Target, D-dopachrome decarboxylase from Percomorphaceae: MPFIELQSNLPAGQFSEAFLKRLCSSTAAALGKPEDRMNVVVTPGLPMLIAGSTSPCVILSVSAIGVTDTAEKNKEHSAKIFEFLTKELDLNQDRIVIMFNALEPHQVGKKGTVMSFL

Starting design, a 93-residue minibinder: GLRELLRRLMEVNRRIHEERDVREIERLFERYMEVGRRYLREEVRLGKITRKQLENSFRELRELRREIKREVREGKMDVKKDLYELKEIVFHV

The site included both ends of the target chain, M1 and the M115 to L118 tail, along with the target's I65 and its basic K33, R37, K110 and K111. Binder N13 and K87 hydrogen-bonded to the tail's backbone, while binder M10, Y32 and F91 gathered around target L118. Binder E43, E60 and E88 formed salt bridges with target K111, R37 and K33, respectively.

All structures and binding outcomes here are predictions from modeled interfaces, not measurements. Each design was made from, and compared with, the best one so far, called the working design.

## Design 1: K87F

K87F, in helix 4, was predicted to be severely damaging and was dropped. The lysine had hydrogen-bonded to the backbone of target M115, S116 and L118, and the mutant could not be placed reliably on the target. Phenylalanine has no side-chain donor for backbone oxygens, so the mutation probably removed a polar anchor.

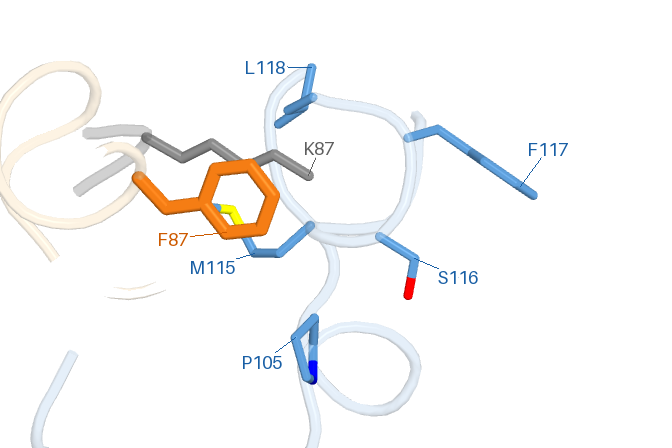
K87F near target P105 and M115 to L118, with the old side chain gray, the new one orange and target residues blue. Here and below, any dashes link polar atoms that lie close in one sampled model; the discussion ignores those that don't recur across predictions.

## Design 2: L6F, S57N, F91Y

With L6F, S57N and F91Y together, predicted binding was weaker, and none was kept. Binder F91 had rested against target K110, K111 and L118, whereas binder L6 only grazed the target and S57 had no lasting contact. The added hydroxyl at position 91 may have fitted poorly, but the bound arrangement was uncertain and no mutation could be singled out.

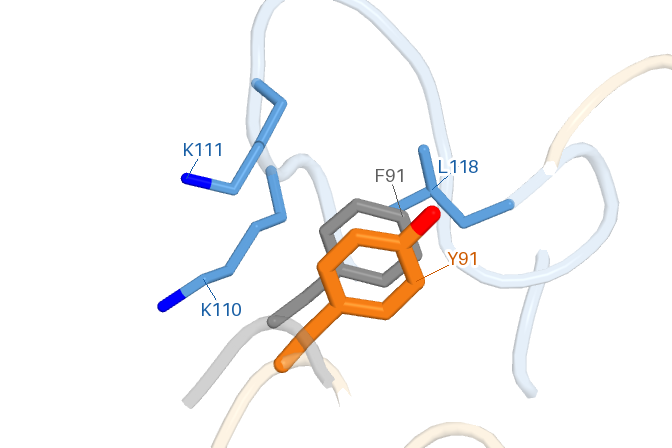
F91Y beside target K110, K111 and L118.

## Design 3: M10E, N13T, Y39E

The combination of M10E, N13T and Y39E was predicted to be very harmful and was discarded. It gave no dependable model of the complex. Binder M10 had covered target L118, N13 had bonded to the backbone of target S116 and F117, and Y39 had bonded to target K111. A charge beside the target's leucine and shorter reach at the other positions could each have contributed.

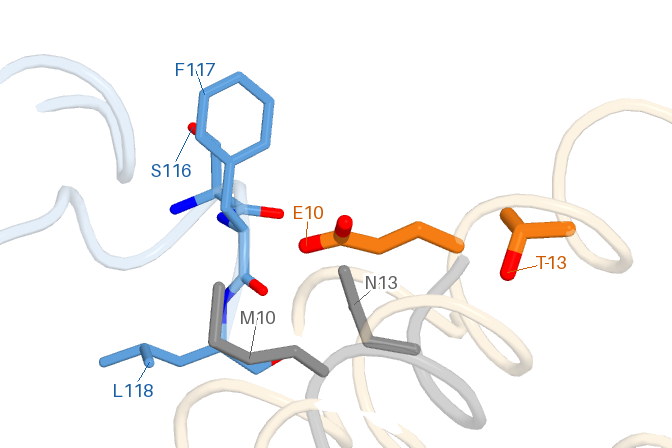
N13T and M10E, overlaid on the earlier design's pose, near target S116, F117 and L118.

## Design 4: M10W, Y84N, H92F

M10W, Y84N and H92F were jointly predicted to diminish binding, so the working design stood. Binder W10 and N84 still touched target L118 and I65, respectively, while F92 kept the histidine's contact with target R37 but lost target M1. New salt bridges, from binder K80 to target E104 and binder E85 to target K33, apparently did not compensate.

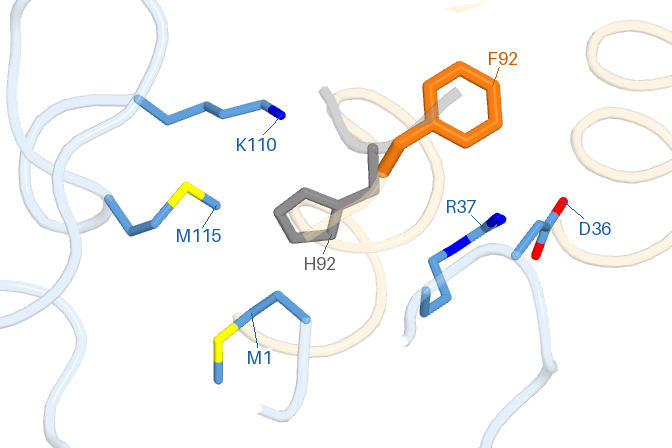
H92F among target M1, D36, R37, K110 and M115.

## Design 5: N13D, E60H, F91L

After N13D, E60H and F91L, predicted binding was far weaker, and the set was rejected. The binder had no well-defined position on the target. The mutations removed an amide that had bonded to the target's tail, an acid paired with target R37 and a ring lying against target L118. Any of these losses might have mattered.

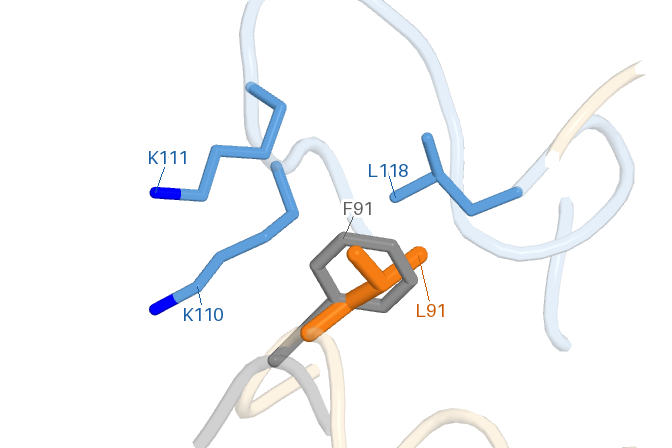
F91L, superimposed on the earlier design's pose, with target K110, K111 and L118.

## Design 6: D82E

D82E was predicted to be harmless, but offered no gain and was not adopted. Neither acid at this helix 4 position made sustained contact with the target, and the charge was unchanged.

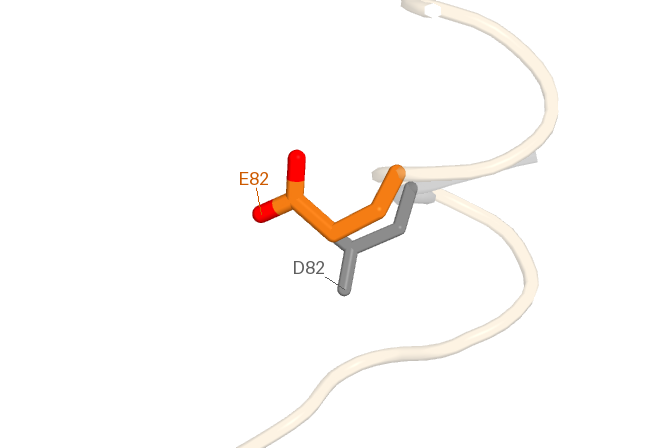
D82E, with no target residue near enough to draw.

## Design 7: H92Q

H92Q, near the binder's C-terminus, left predicted binding about the same and was not kept. Histidine had leaned on target M1 and R37, while glutamine only brushed target D36, R37 and K110. The ring's packing therefore seemed to contribute little.

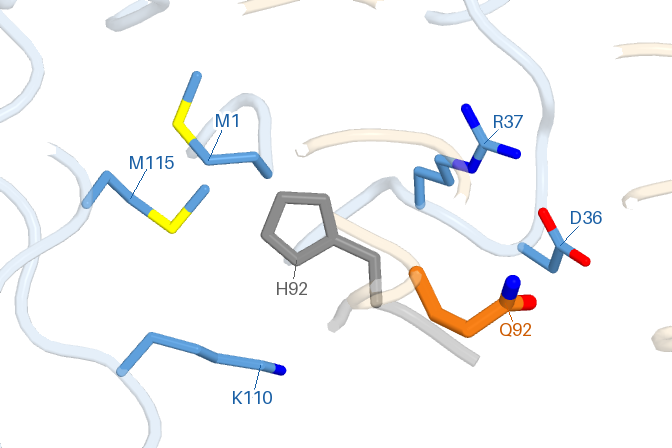
H92Q near target M1, D36, R37, K110 and M115.

## Design 8: V93A

V93A, at the binder's last residue, was predicted to boost binding and entered the working design. Valine had only skimmed target D36 and R37. Alanine settled against target M1 and M115 and made a backbone-to-backbone hydrogen bond with that M1, although binder K87 stopped packing against target M115. Removing the branched side chain plausibly let the chain end sit closer.

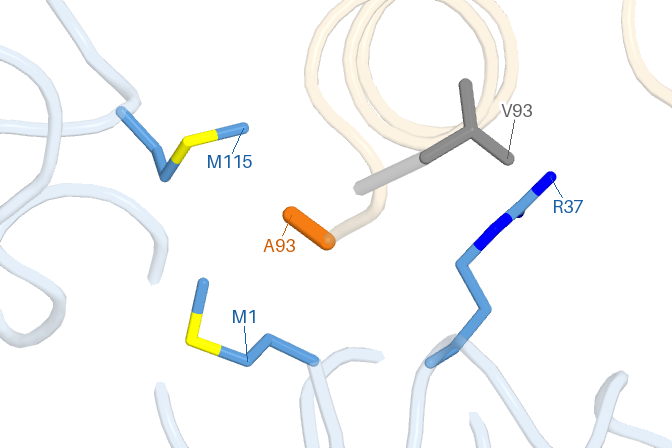
V93A, with the old binder laid onto the new pose, near target M1, R37 and M115.

## Design 9: H17R

H17R, in helix 1, was predicted to be tolerated without benefit, so the working design kept histidine. That residue had scarcely reached target S116, whereas arginine hydrogen-bonded to its backbone and lay against target F117. The extra contacts did not translate into a predicted gain.

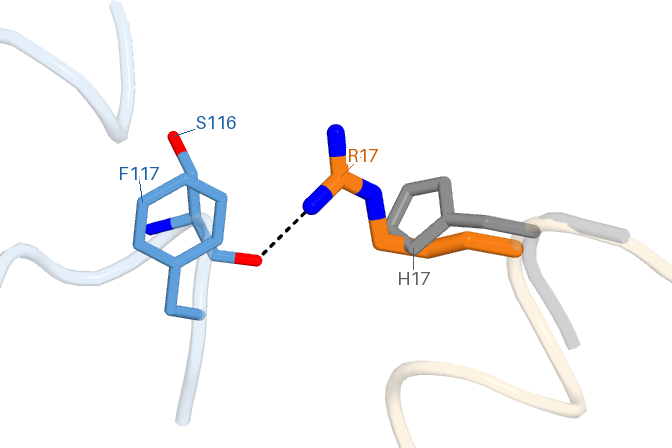
H17R beside target S116 and F117.

## Design 10: R38E

With R38E, predicted binding was essentially unchanged, and the mutation was left out. Neither residue at this helix 2 position engaged the target steadily, which probably explains why even a charge reversal made little difference.

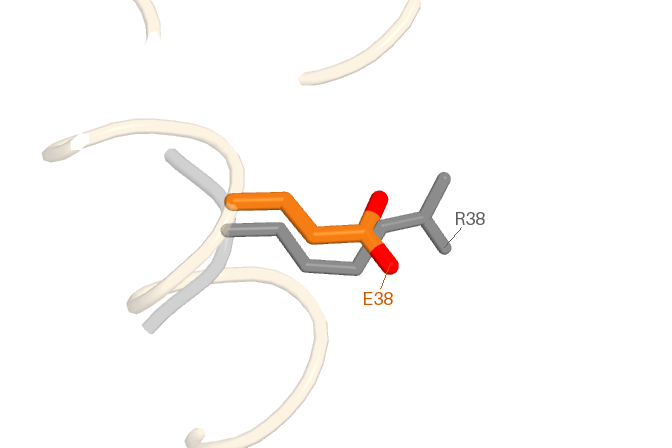
R38E, with no target residue within drawing distance.

## Design 11: N13D

N13D alone was predicted to be harmful and was dropped. Aspartate still touched target L118 but lost the hydrogen bonds to the backbone of target S116 and F117. Although similar in shape to asparagine, it lacks the amide NH2 that can donate to backbone carbonyls, which was the likely cause. A new bond from binder Y32 to the backbone of target L118 did not appear to make up for it.

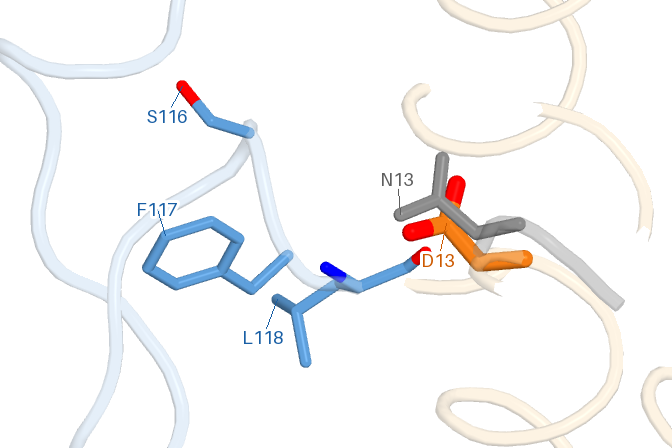
N13D next to target S116, F117 and L118.

## Design 12: A93L

A93L was predicted to diminish binding, so alanine stayed. Leucine retained alanine's contacts and added target K110, and binder K87 regained its packing against target M115. However, hydrogen bonds from binder Y84 to target M1 and from the binder's F91 backbone to target K110 disappeared. The larger side chain may have nudged its neighbors out of place.

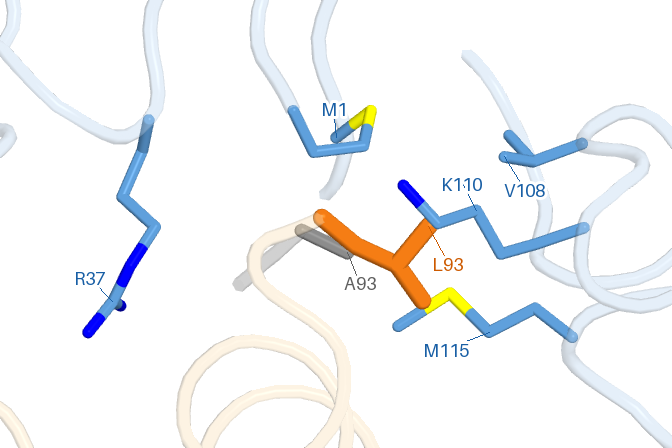
A93L among target M1, R37, V108, K110 and M115.

## Design 13: Y84Q

Y84Q, in helix 4, was predicted to be harmless but no improvement, and was not adopted. Glutamine remained against target I65 while giving up tyrosine's contact with target M115 and its bond to the backbone of target M1. Those interactions seemed dispensable, making that bond's loss an unlikely explanation for design 12.

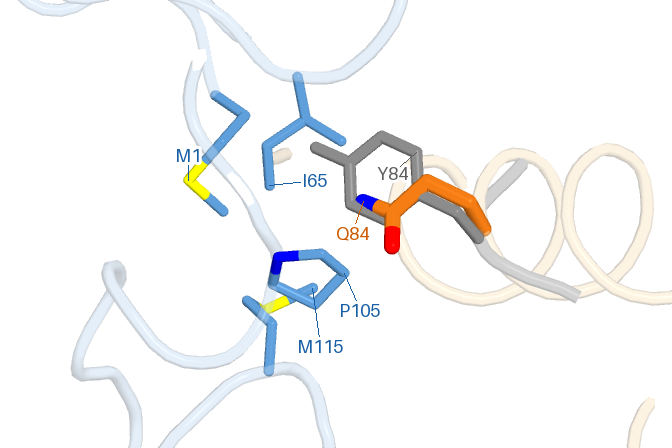
Y84Q near target M1, I65, P105 and M115.

## Design 14: H17R, N56D, S57Y

Together, H17R, N56D and S57Y were predicted to be advantageous, and all joined V93A in the working design. Binder R17 again engaged target S116 and F117. In helix 3, D56 made no stable contact, while Y57 packed against and hydrogen-bonded to target D36, where serine had merely grazed target R37.

Elsewhere, binder L6 gained contact with target K111 and binder A93 traded target M115 for K110. Binder E43 lost its salt bridge, and F91 its backbone bond. Since H17R alone had been neutral, tyrosine's longer reach was a plausible source of the gain, though it was never isolated.

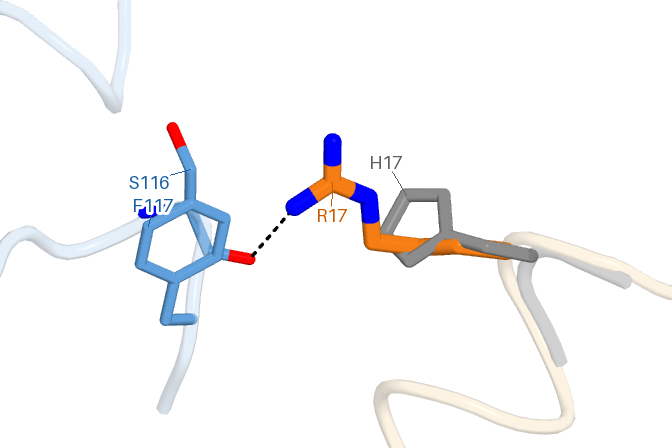
H17R alongside target S116 and F117.

## Design 15: K48L

With K48L, predicted binding was stronger, and the mutation was carried into the working design. Position 48 lay in a binder loop, where neither lysine nor leucine touched the target consistently. The contacts did not explain this result.

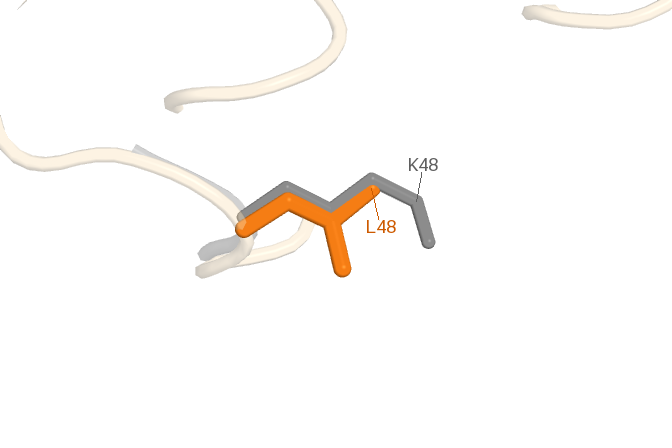
K48L, with no target residue close enough to show.

## Design 16: Y57A, L64Y, H92N

Y57A, L64Y and H92N were predicted to be highly damaging as a set and were discarded. Alanine lost the hydrogen bond to target D36, and binder D56 now sat near that same acid. Binder position 64 stayed off the interface and 92 remained marginal. The lost bond and charge repulsion may have outweighed a restored salt bridge from binder E43 and a new bond from binder Y32 to target L118.

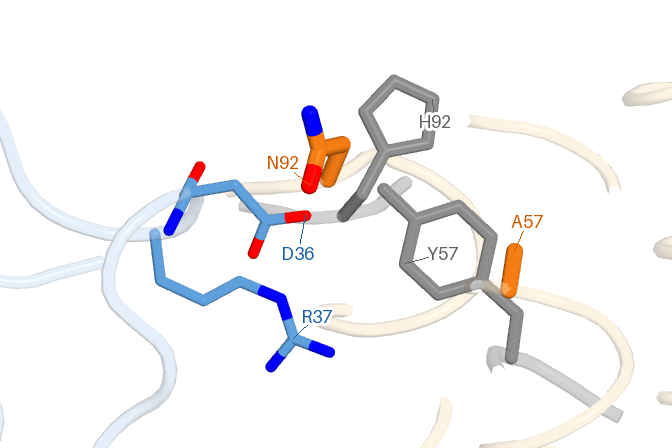
H92N and Y57A with target D36 and R37.

## Design 17: Y57K, E60Q, A93G

Combining Y57K, E60Q and A93G made predicted binding weaker, so the working design stood. Binder K57 formed a salt bridge with target D36, but binder D56 again approached that acid. Binder Q60 held target R37 by a hydrogen bond instead of a salt bridge, while binder E85 and E88 paired with that arginine. Glycine largely lost alanine's packing against target M1 and K110. The cost could not be assigned to any one mutation.

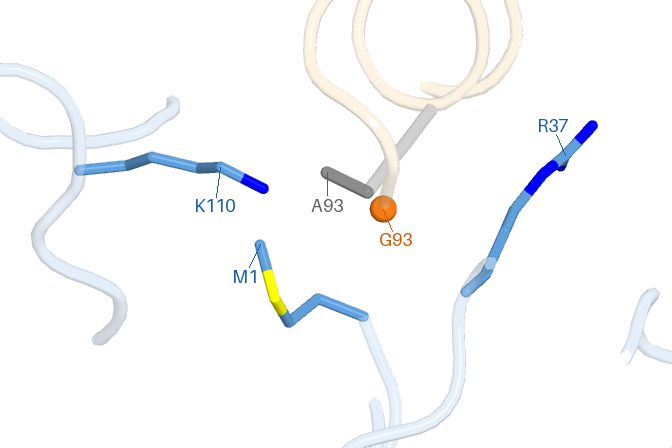
A93G near target M1, R37 and K110.

## Design 18: A93Y

A93Y was predicted to diminish binding sharply and was rejected. Tyrosine hydrogen-bonded to target K111 and, through its backbone, to target K110, but alanine's packing against target M1 and K110 was gone. As with valine and leucine, the side chain was probably too bulky to sit well beside the target's N-terminus.

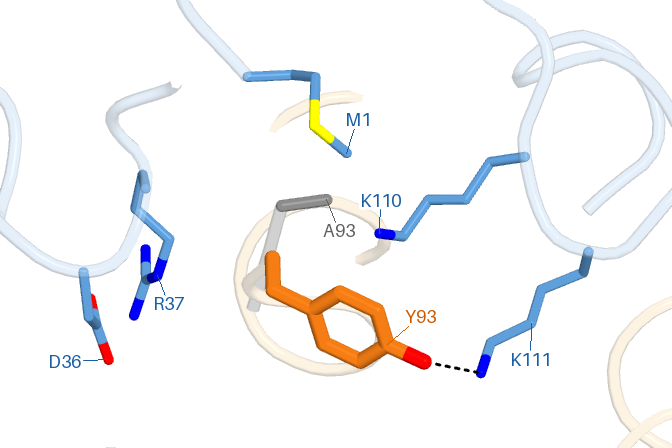
A93Y among target M1, D36, R37, K110 and K111.

## Design 19: Y57V, Y84W, F91L

With Y57V, Y84W and F91L, predicted binding was much weaker, and none was retained. Valine lost the bond to target D36. Tryptophan reached target P105 but no longer bonded to target M1, while leucine kept contact with target K111 and L118 and added a backbone bond to target K110. Binder N13, Y32 and K87 all lost interactions with the target's tail, suggesting a disturbed fit there despite new contacts elsewhere.

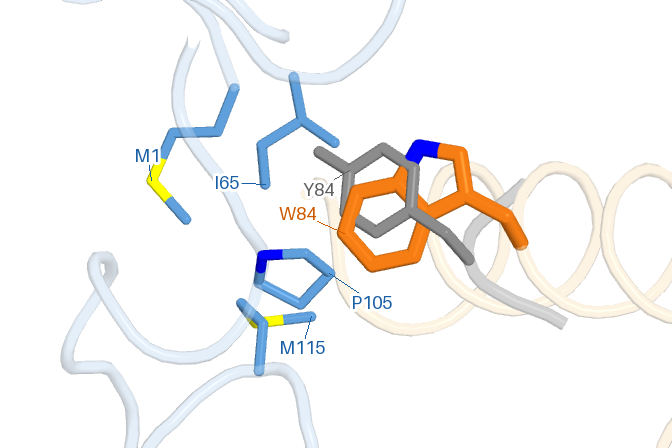
Y84W beside target M1, I65, P105 and M115.

## The best design

The best design overall was: GLRELLRRLMEVNRRIREERDVREIERLFERYMEVGRRYLREEVRLGLITRKQLEDYFRELRELRREIKREVREGKMDVKKDLYELKEIVFHA

It carried H17R, K48L, N56D, S57Y and V93A. Its predicted binding was far stronger than that of the starting design, and its interface was modeled with confidence.

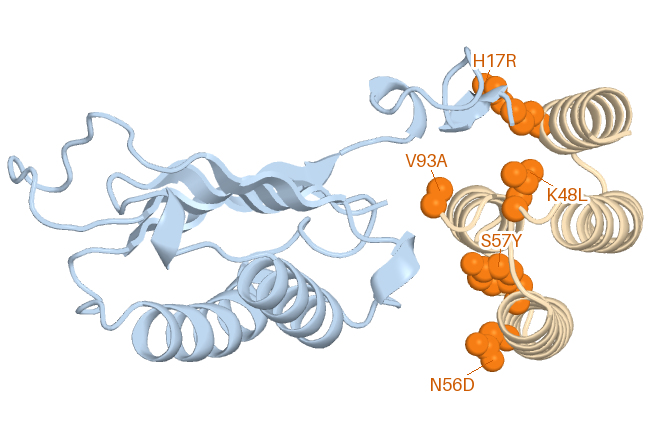
The whole final complex, with the target pale blue, the binder pale orange and side chains that differ from the start as orange spheres.

## What the target wants

The predictions favored hydrogen-bond donors facing the backbone of the target's tail, namely lysine at binder position 87 and asparagine at 13. Both were supported by single mutations. Binder M10, Y32 and F91 supplied hydrophobic packing around target L118, although M10 and F91 were changed only in combinations and Y32 was never changed.

Beside target M1, the predictions favored a small side chain at binder position 93, where alanine outperformed valine, leucine and tyrosine. Less directly, they supported binder Y57 reaching target D36 and an acid at binder position 60 opposite target R37. Leucine at binder position 48 was favored for no visible reason, while positions 17, 38, 82, 84 and 92 each tolerated a substitution.

The predictions argued against an aromatic ring at binder position 87, an acid at 13 and bulk at 93, even where the replacement brought new contacts.